# Side-chain substitutions in a nanobody directed at a PIN domain protein

One aspartate stands apart in the site examined here: it lies in a loop, whereas the surrounding charged, polar and hydrophobic residues belong to helices. The target is a PIN domain-containing protein from Lentisphaerota, possibly a single domain of it, and the binder is a 117-residue nanobody. All structures and outcomes described here are computed, and none is measured.

Target sequence: MKLLVGTDILIDVALDRMPFSNDASLLLDKLEMRQADGFIAWHSLSNLYYICSSSVHDRKLKGYIKELLLFLSVSETTTKDAIHALDLNVGDFEDAMQISAAISCKADYMVTRNIRDFKHSPVPAYLPGEMIGIIDRNL

Starting nanobody: QVQLVESGGGLVQPGGSLRLSCAASRSTLFSPTMGWYRQAPGKERESVASHRYLHDPEYADSVKGRFTISRDNAKNTVYLQMNSLKPEDTAVYYCTTYMHYSKEYSWGQGTQVTVSS

Numbering runs sequentially along each chain and follows no antibody scheme. Initially, the binder's CDR1 lies against target D29, with binder F30 among target S25, L28, Y64, L68 and F71. CDR2 reaches the loop aspartate, target D16, as well as K60 and Y64, while CDR3 meets target D23 and L26. Each variant substitutes binder residues in the incumbent, the best design so far, and is compared with it.

## T28→Y

Substituting T28→Y in CDR1 raises predicted affinity. Threonine only grazes target D29, whereas tyrosine rests against D29 and M33. The broader ring may outweigh the accompanying losses: binder S27 leaves target E32, and binder F30 gives up its backbone hydrogen bond to target S25. This variant becomes the incumbent.

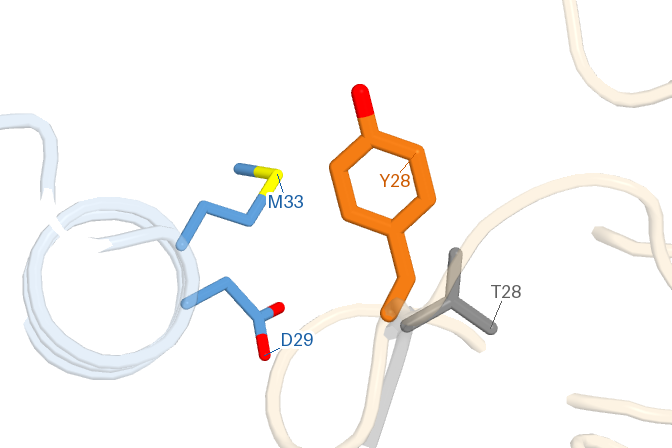
Binder T28→Y beside target D29 and M33, with the old side chain gray, the new one orange and target residues blue. The close-ups each come from a single predicted structure, whose polar contacts are dashed; a bond that most other predictions lack is treated as absent in the text.

## S31→A

The CDR1 substitution S31→A is predicted to be harmless, though no improvement, so serine stays. Alanine keeps the packing against target S25 and L26 and the backbone hydrogen bond to D29. The hydroxyl's bond to D29 disappears and is apparently dispensable.

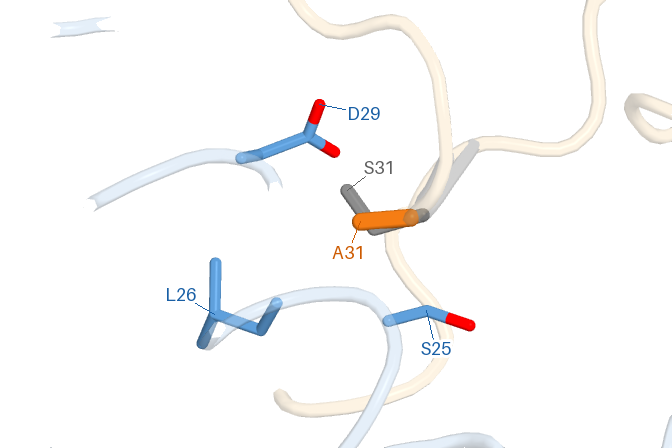
Binder S31→A with target S25, L26 and D29.

## F30→H

With F30→H, predicted affinity is about level, and the incumbent stands. Phenylalanine lies against target S25, L28, D29, Y64, L68 and F71, but histidine meets M33 and R34 in a different binding pose. The tie therefore does not show that a polar ring suits the original, largely hydrophobic patch.

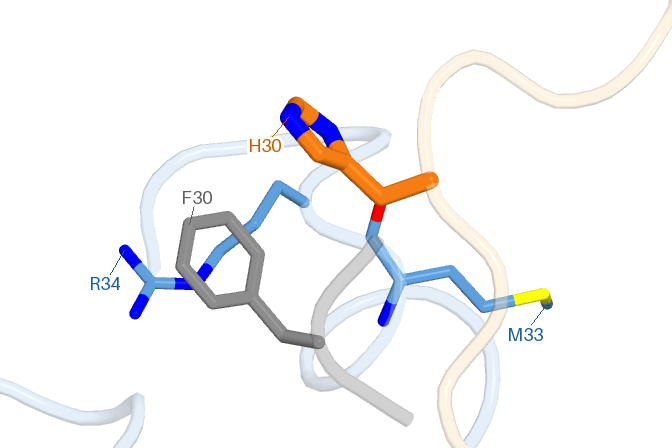
Binder F30→H with target M33 and R34, the old binder laid onto the new pose.

## S31→M

S31→M brings a large predicted loss and is discarded. Serine fits against target S25, L26 and D29, whereas the methionine variant has no reliable pose. Since alanine is tolerated, excess bulk is a likelier cause than the missing hydroxyl.

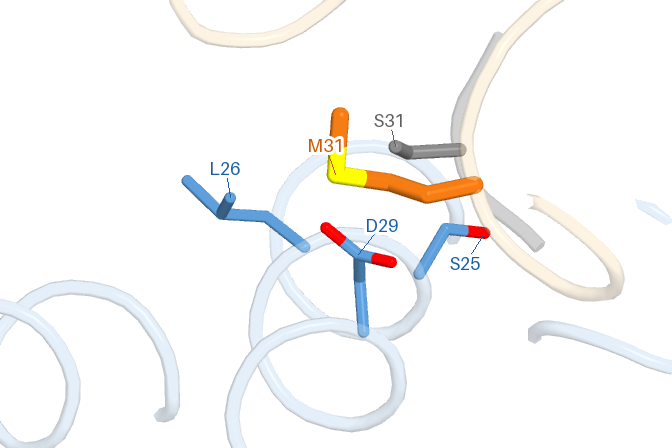
Binder S31→M with target S25, L26 and D29.

## L54→T and Y101→K

Combining L54→T in CDR2 with Y101→K in CDR3 makes predicted affinity fall sharply, and neither is kept. In the incumbent, leucine touches target A14, K60 and Y64, and tyrosine covers target D23 and L26. The variant cannot be placed with confidence. Reduced hydrophobic packing is plausible at either position, but their effects cannot be separated.

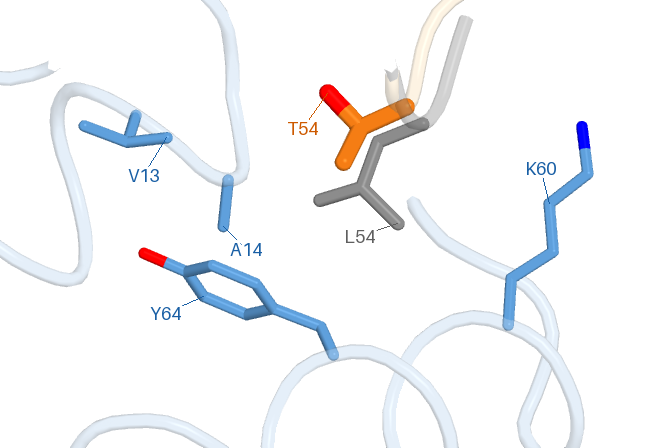
Binder L54→T with target V13, A14, K60 and Y64, the variant laid onto the earlier design's pose.

## Y53→I

The Y53→I variant, altered in CDR2, is predicted to bind more weakly and is set aside. Tyrosine packs against target Y64, while isoleucine finds no stable partner, perhaps because a short, branched side chain cannot replace a ring. Binder H55 gains a hydrogen bond to target D16, and binder S31 loses contact with target L26.

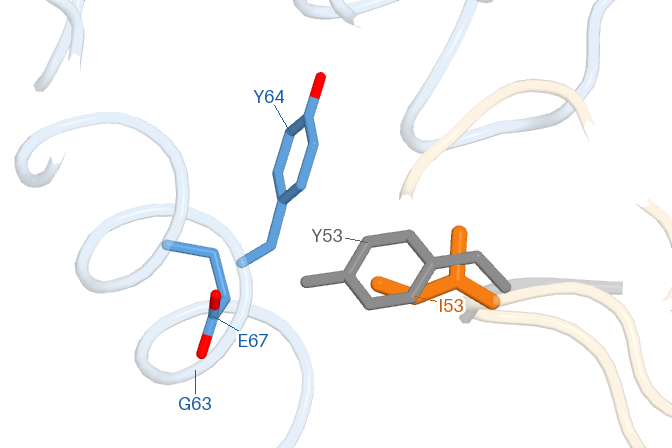
Binder Y53→I with target G63, Y64 and E67.

## Y53→R

Y53→R is predicted to be harmful, and tyrosine remains. No dependable pose emerges to show what replaces the contact with target Y64. Arginine offers the length that isoleucine lacks, so the two results together suggest a preference for an aromatic ring.

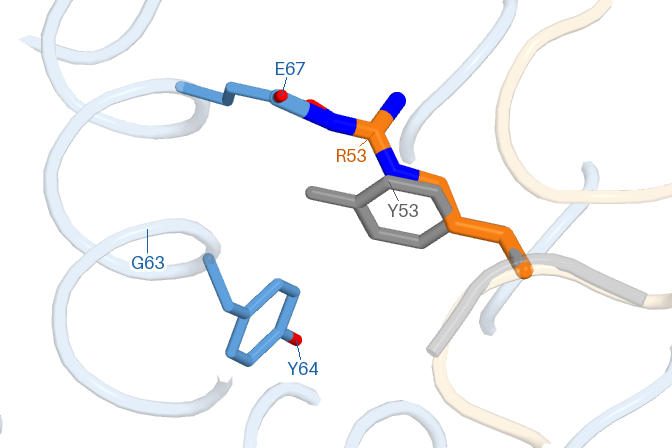
Binder Y53→R with target G63, Y64 and E67.

## S31→K

Predicted affinity drops steeply with S31→K, which is rejected. Lysine might in principle pair with target D29, to which serine hydrogen-bonds, but the complex has no well-defined arrangement. The charge seems unable to compensate for a long side chain in a confined space.

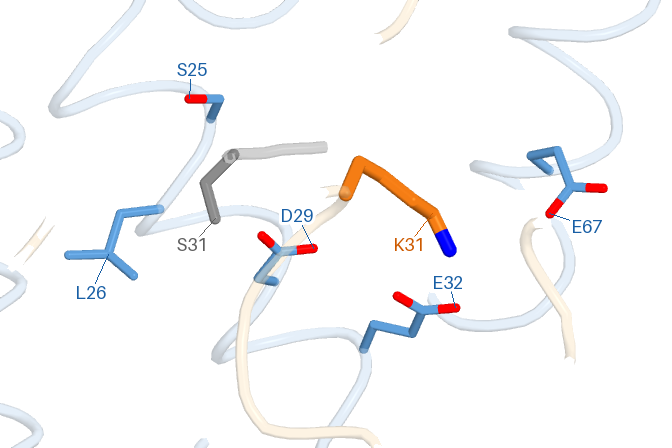
Binder S31→K with target S25, L26, D29, E32 and E67, the variant laid onto the earlier design's pose.

## R52→H

In CDR2, R52→H produces a large predicted loss, so arginine is retained. Its salt bridge to target D16, accompanied in the starting design by a hydrogen bond to N22, gives way to an uncertain pose. Histidine is shorter and mostly neutral at physiological pH, which probably makes it a poor partner for the aspartate.

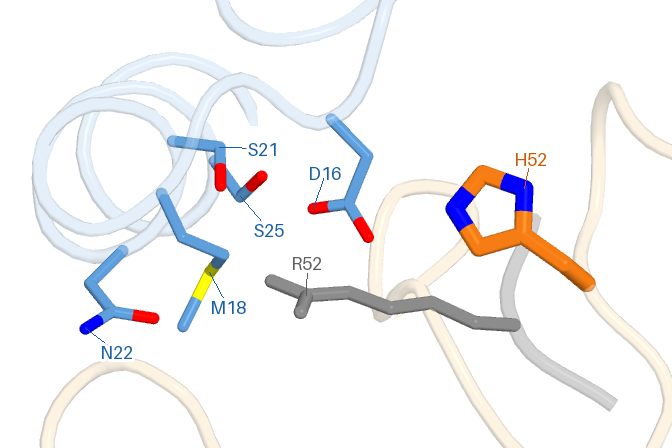
Binder R52→H with target D16, M18, S21, N22 and S25.

## S31→V

The S31→V variant is predicted to bind far more weakly and is dropped. No trustworthy pose replaces serine's fit against target S25, L26 and D29. Valine is only modestly larger, so even a branch close to the backbone appears to crowd this position.

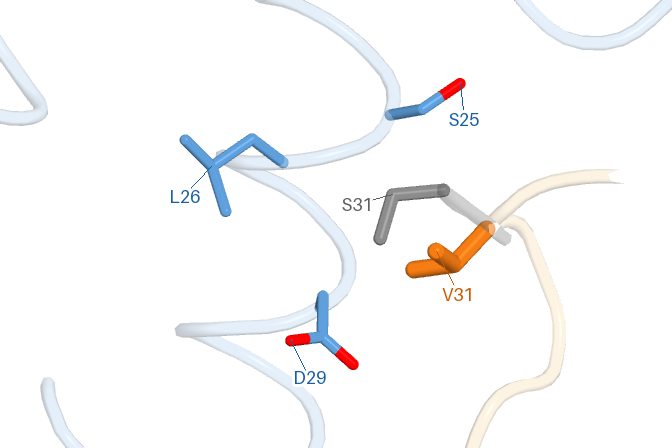
Binder S31→V with target S25, L26 and D29.

## D56→E

D56→E in CDR2 leaves predicted affinity essentially unchanged, and the incumbent keeps aspartate. Either acid forms a salt bridge with target K60, whose flexible side chain presumably accommodates the extra methylene.

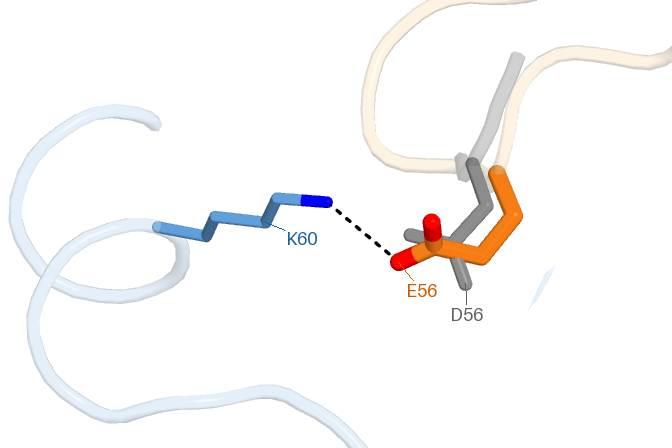
Binder D56→E with target K60.

## Y101→N

Y101→N in CDR3 yields a predicted gain and joins Y28 in the new incumbent. Tyrosine packs against target D23 and L26; asparagine keeps L26 and exchanges D23 for N22. A compact, neutral amide may suit this partly polar edge better than a bulky ring, though the contacts alone do not establish why.

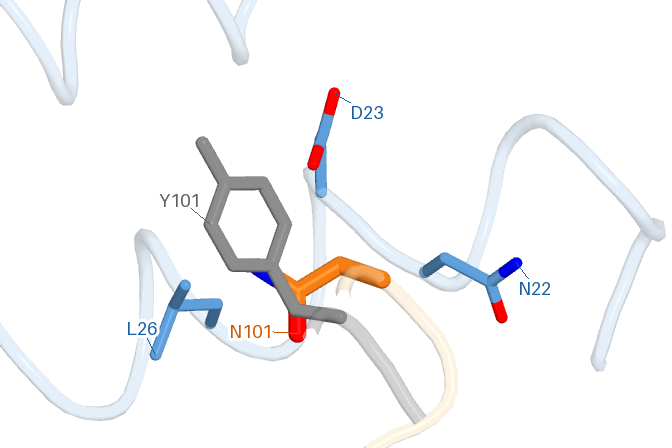
Binder Y101→N with target N22, D23 and L26.

## Y28→R and Y53→T

Together, Y28→R and Y53→T are predicted to be very harmful, and both are discarded. They remove the rings lying against target D29 and M33 and against target Y64, respectively, and the resulting pose is unresolved. Earlier losses at binder position 53 make threonine a suspect, but neither substitution is tested alone.

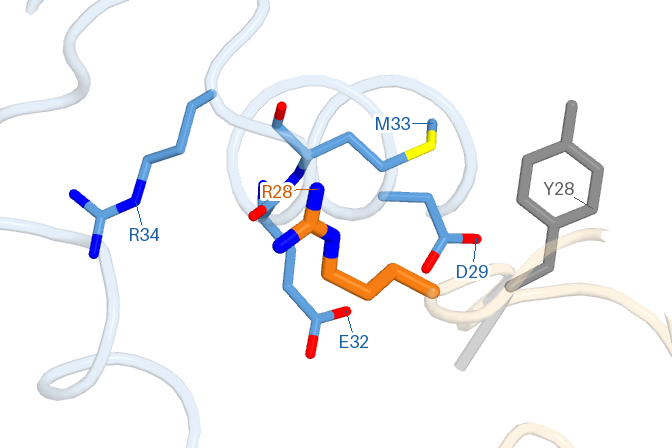
Binder Y28→R with target D29, E32, M33 and R34, the variant laid onto the earlier design's pose.

## F30→T

Under F30→T, predicted affinity falls greatly, and phenylalanine stays. Threonine is probably too small and polar to cover target L28, Y64, L68 and F71. Histidine also leaves that patch but finds an alternative pose, whereas this variant settles into no convincing one.

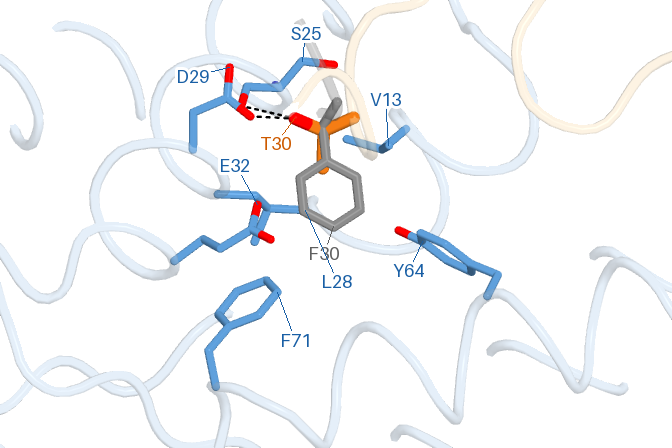
Binder F30→T with target V13, S25, L28, D29, E32, Y64 and F71.

## P32→G and R52→K

The variant pairing P32→G in CDR1 with R52→K in CDR2 is predicted to bind more tightly and becomes the incumbent. Glycine, like proline, has only marginal contact with target D29. Lysine preserves the salt bridge to target D16 without arginine's additional packing there.

Elsewhere, binder F30 regains its backbone hydrogen bond to target S25, binder Y28 leaves target D29 and M33, and binder L54 leaves target K60. Glycine's flexibility may let CDR1 reseat, but the gain cannot be assigned to either substitution.

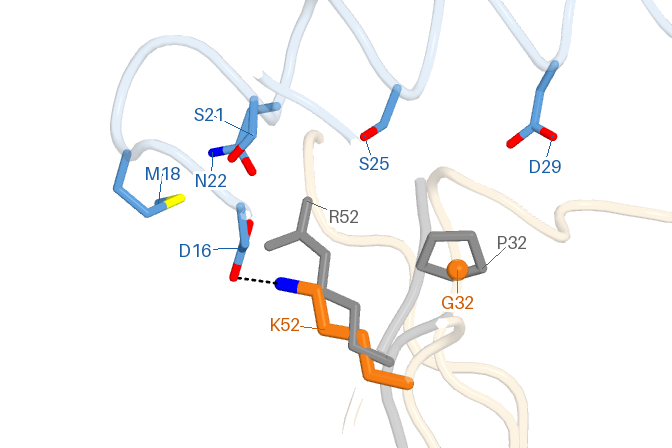
Binder R52→K and P32→G with target D16, M18, S21, N22, S25 and D29.

## S31→L

A large predicted loss follows S31→L, and the incumbent is unchanged. Leucine touches target L26 and D29 but lacks serine's packing on S25 and its hydrogen bonding to D29. Binder L29 and F30 also lose their backbone bonds to target D29, and F30's packing shifts from D29 to target E32.

Binder R26 gains a salt bridge to target D29 and contact with M33, evidently without making up the deficit. The extra bulk seems to pry CDR1 out of position, consistent with the methionine, lysine and valine results.

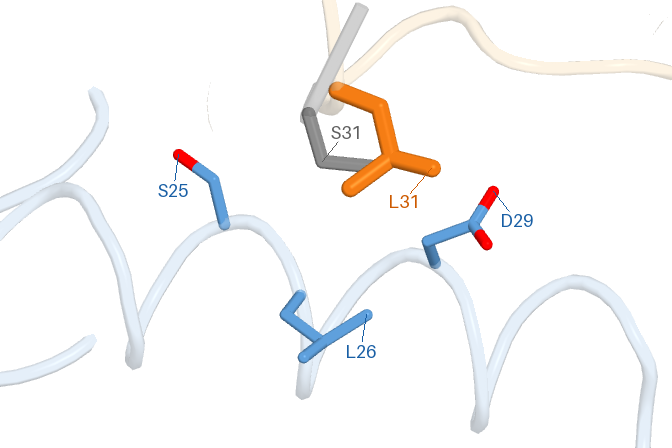
Binder S31→L with target S25, L26 and D29.

## The resulting design

The best design overall carries T28→Y, P32→G, R52→K and Y101→N. Its predicted affinity is far above that of the start, and its interface is modelled with moderate confidence. In this complex, binder N101 also hydrogen-bonds to target D23, and the binder's framework residue N73 touches target E67.

Final nanobody: QVQLVESGGGLVQPGGSLRLSCAASRSYLFSGTMGWYRQAPGKERESVASHKYLHDPEYADSVKGRFTISRDNAKNTVYLQMNSLKPEDTAVYYCTTYMHNSKEYSWGQGTQVTVSS

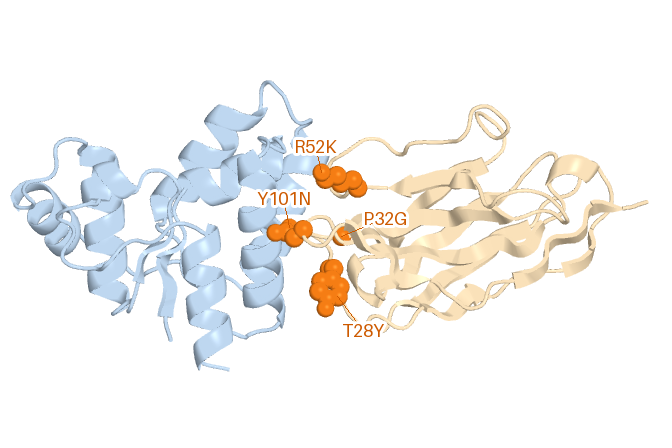
The whole final complex, with the target pale blue, the binder pale orange and side chains that differ from the start as orange spheres.

## What the target asks of a binder

The predictions favor a CDR1 that lies close enough for the backbone of binder positions 29 to 31 to hydrogen-bond with target D29. In this pose, binder position 30 is best served by phenylalanine against target L28, Y64, L68 and F71, and position 31 by serine or alanine. Tyrosine at binder position 28 brings a predicted gain when introduced, although its contacts do not persist.

In CDR2, the predictions favor a long, positive side chain at position 52 for target D16, tyrosine at 53 for target Y64, and either acid at 56 for target K60. Lysine at 52 and glycine at 32 are supported only as a pair, and leucine at 54 is never varied alone. In CDR3, asparagine is preferred to tyrosine at 101, beside target N22, D23 and L26.

The binder substitutions to avoid, on these predictions, are anything bulkier than serine at 31, threonine at 30, histidine at 52, and replacement of the ring at 53.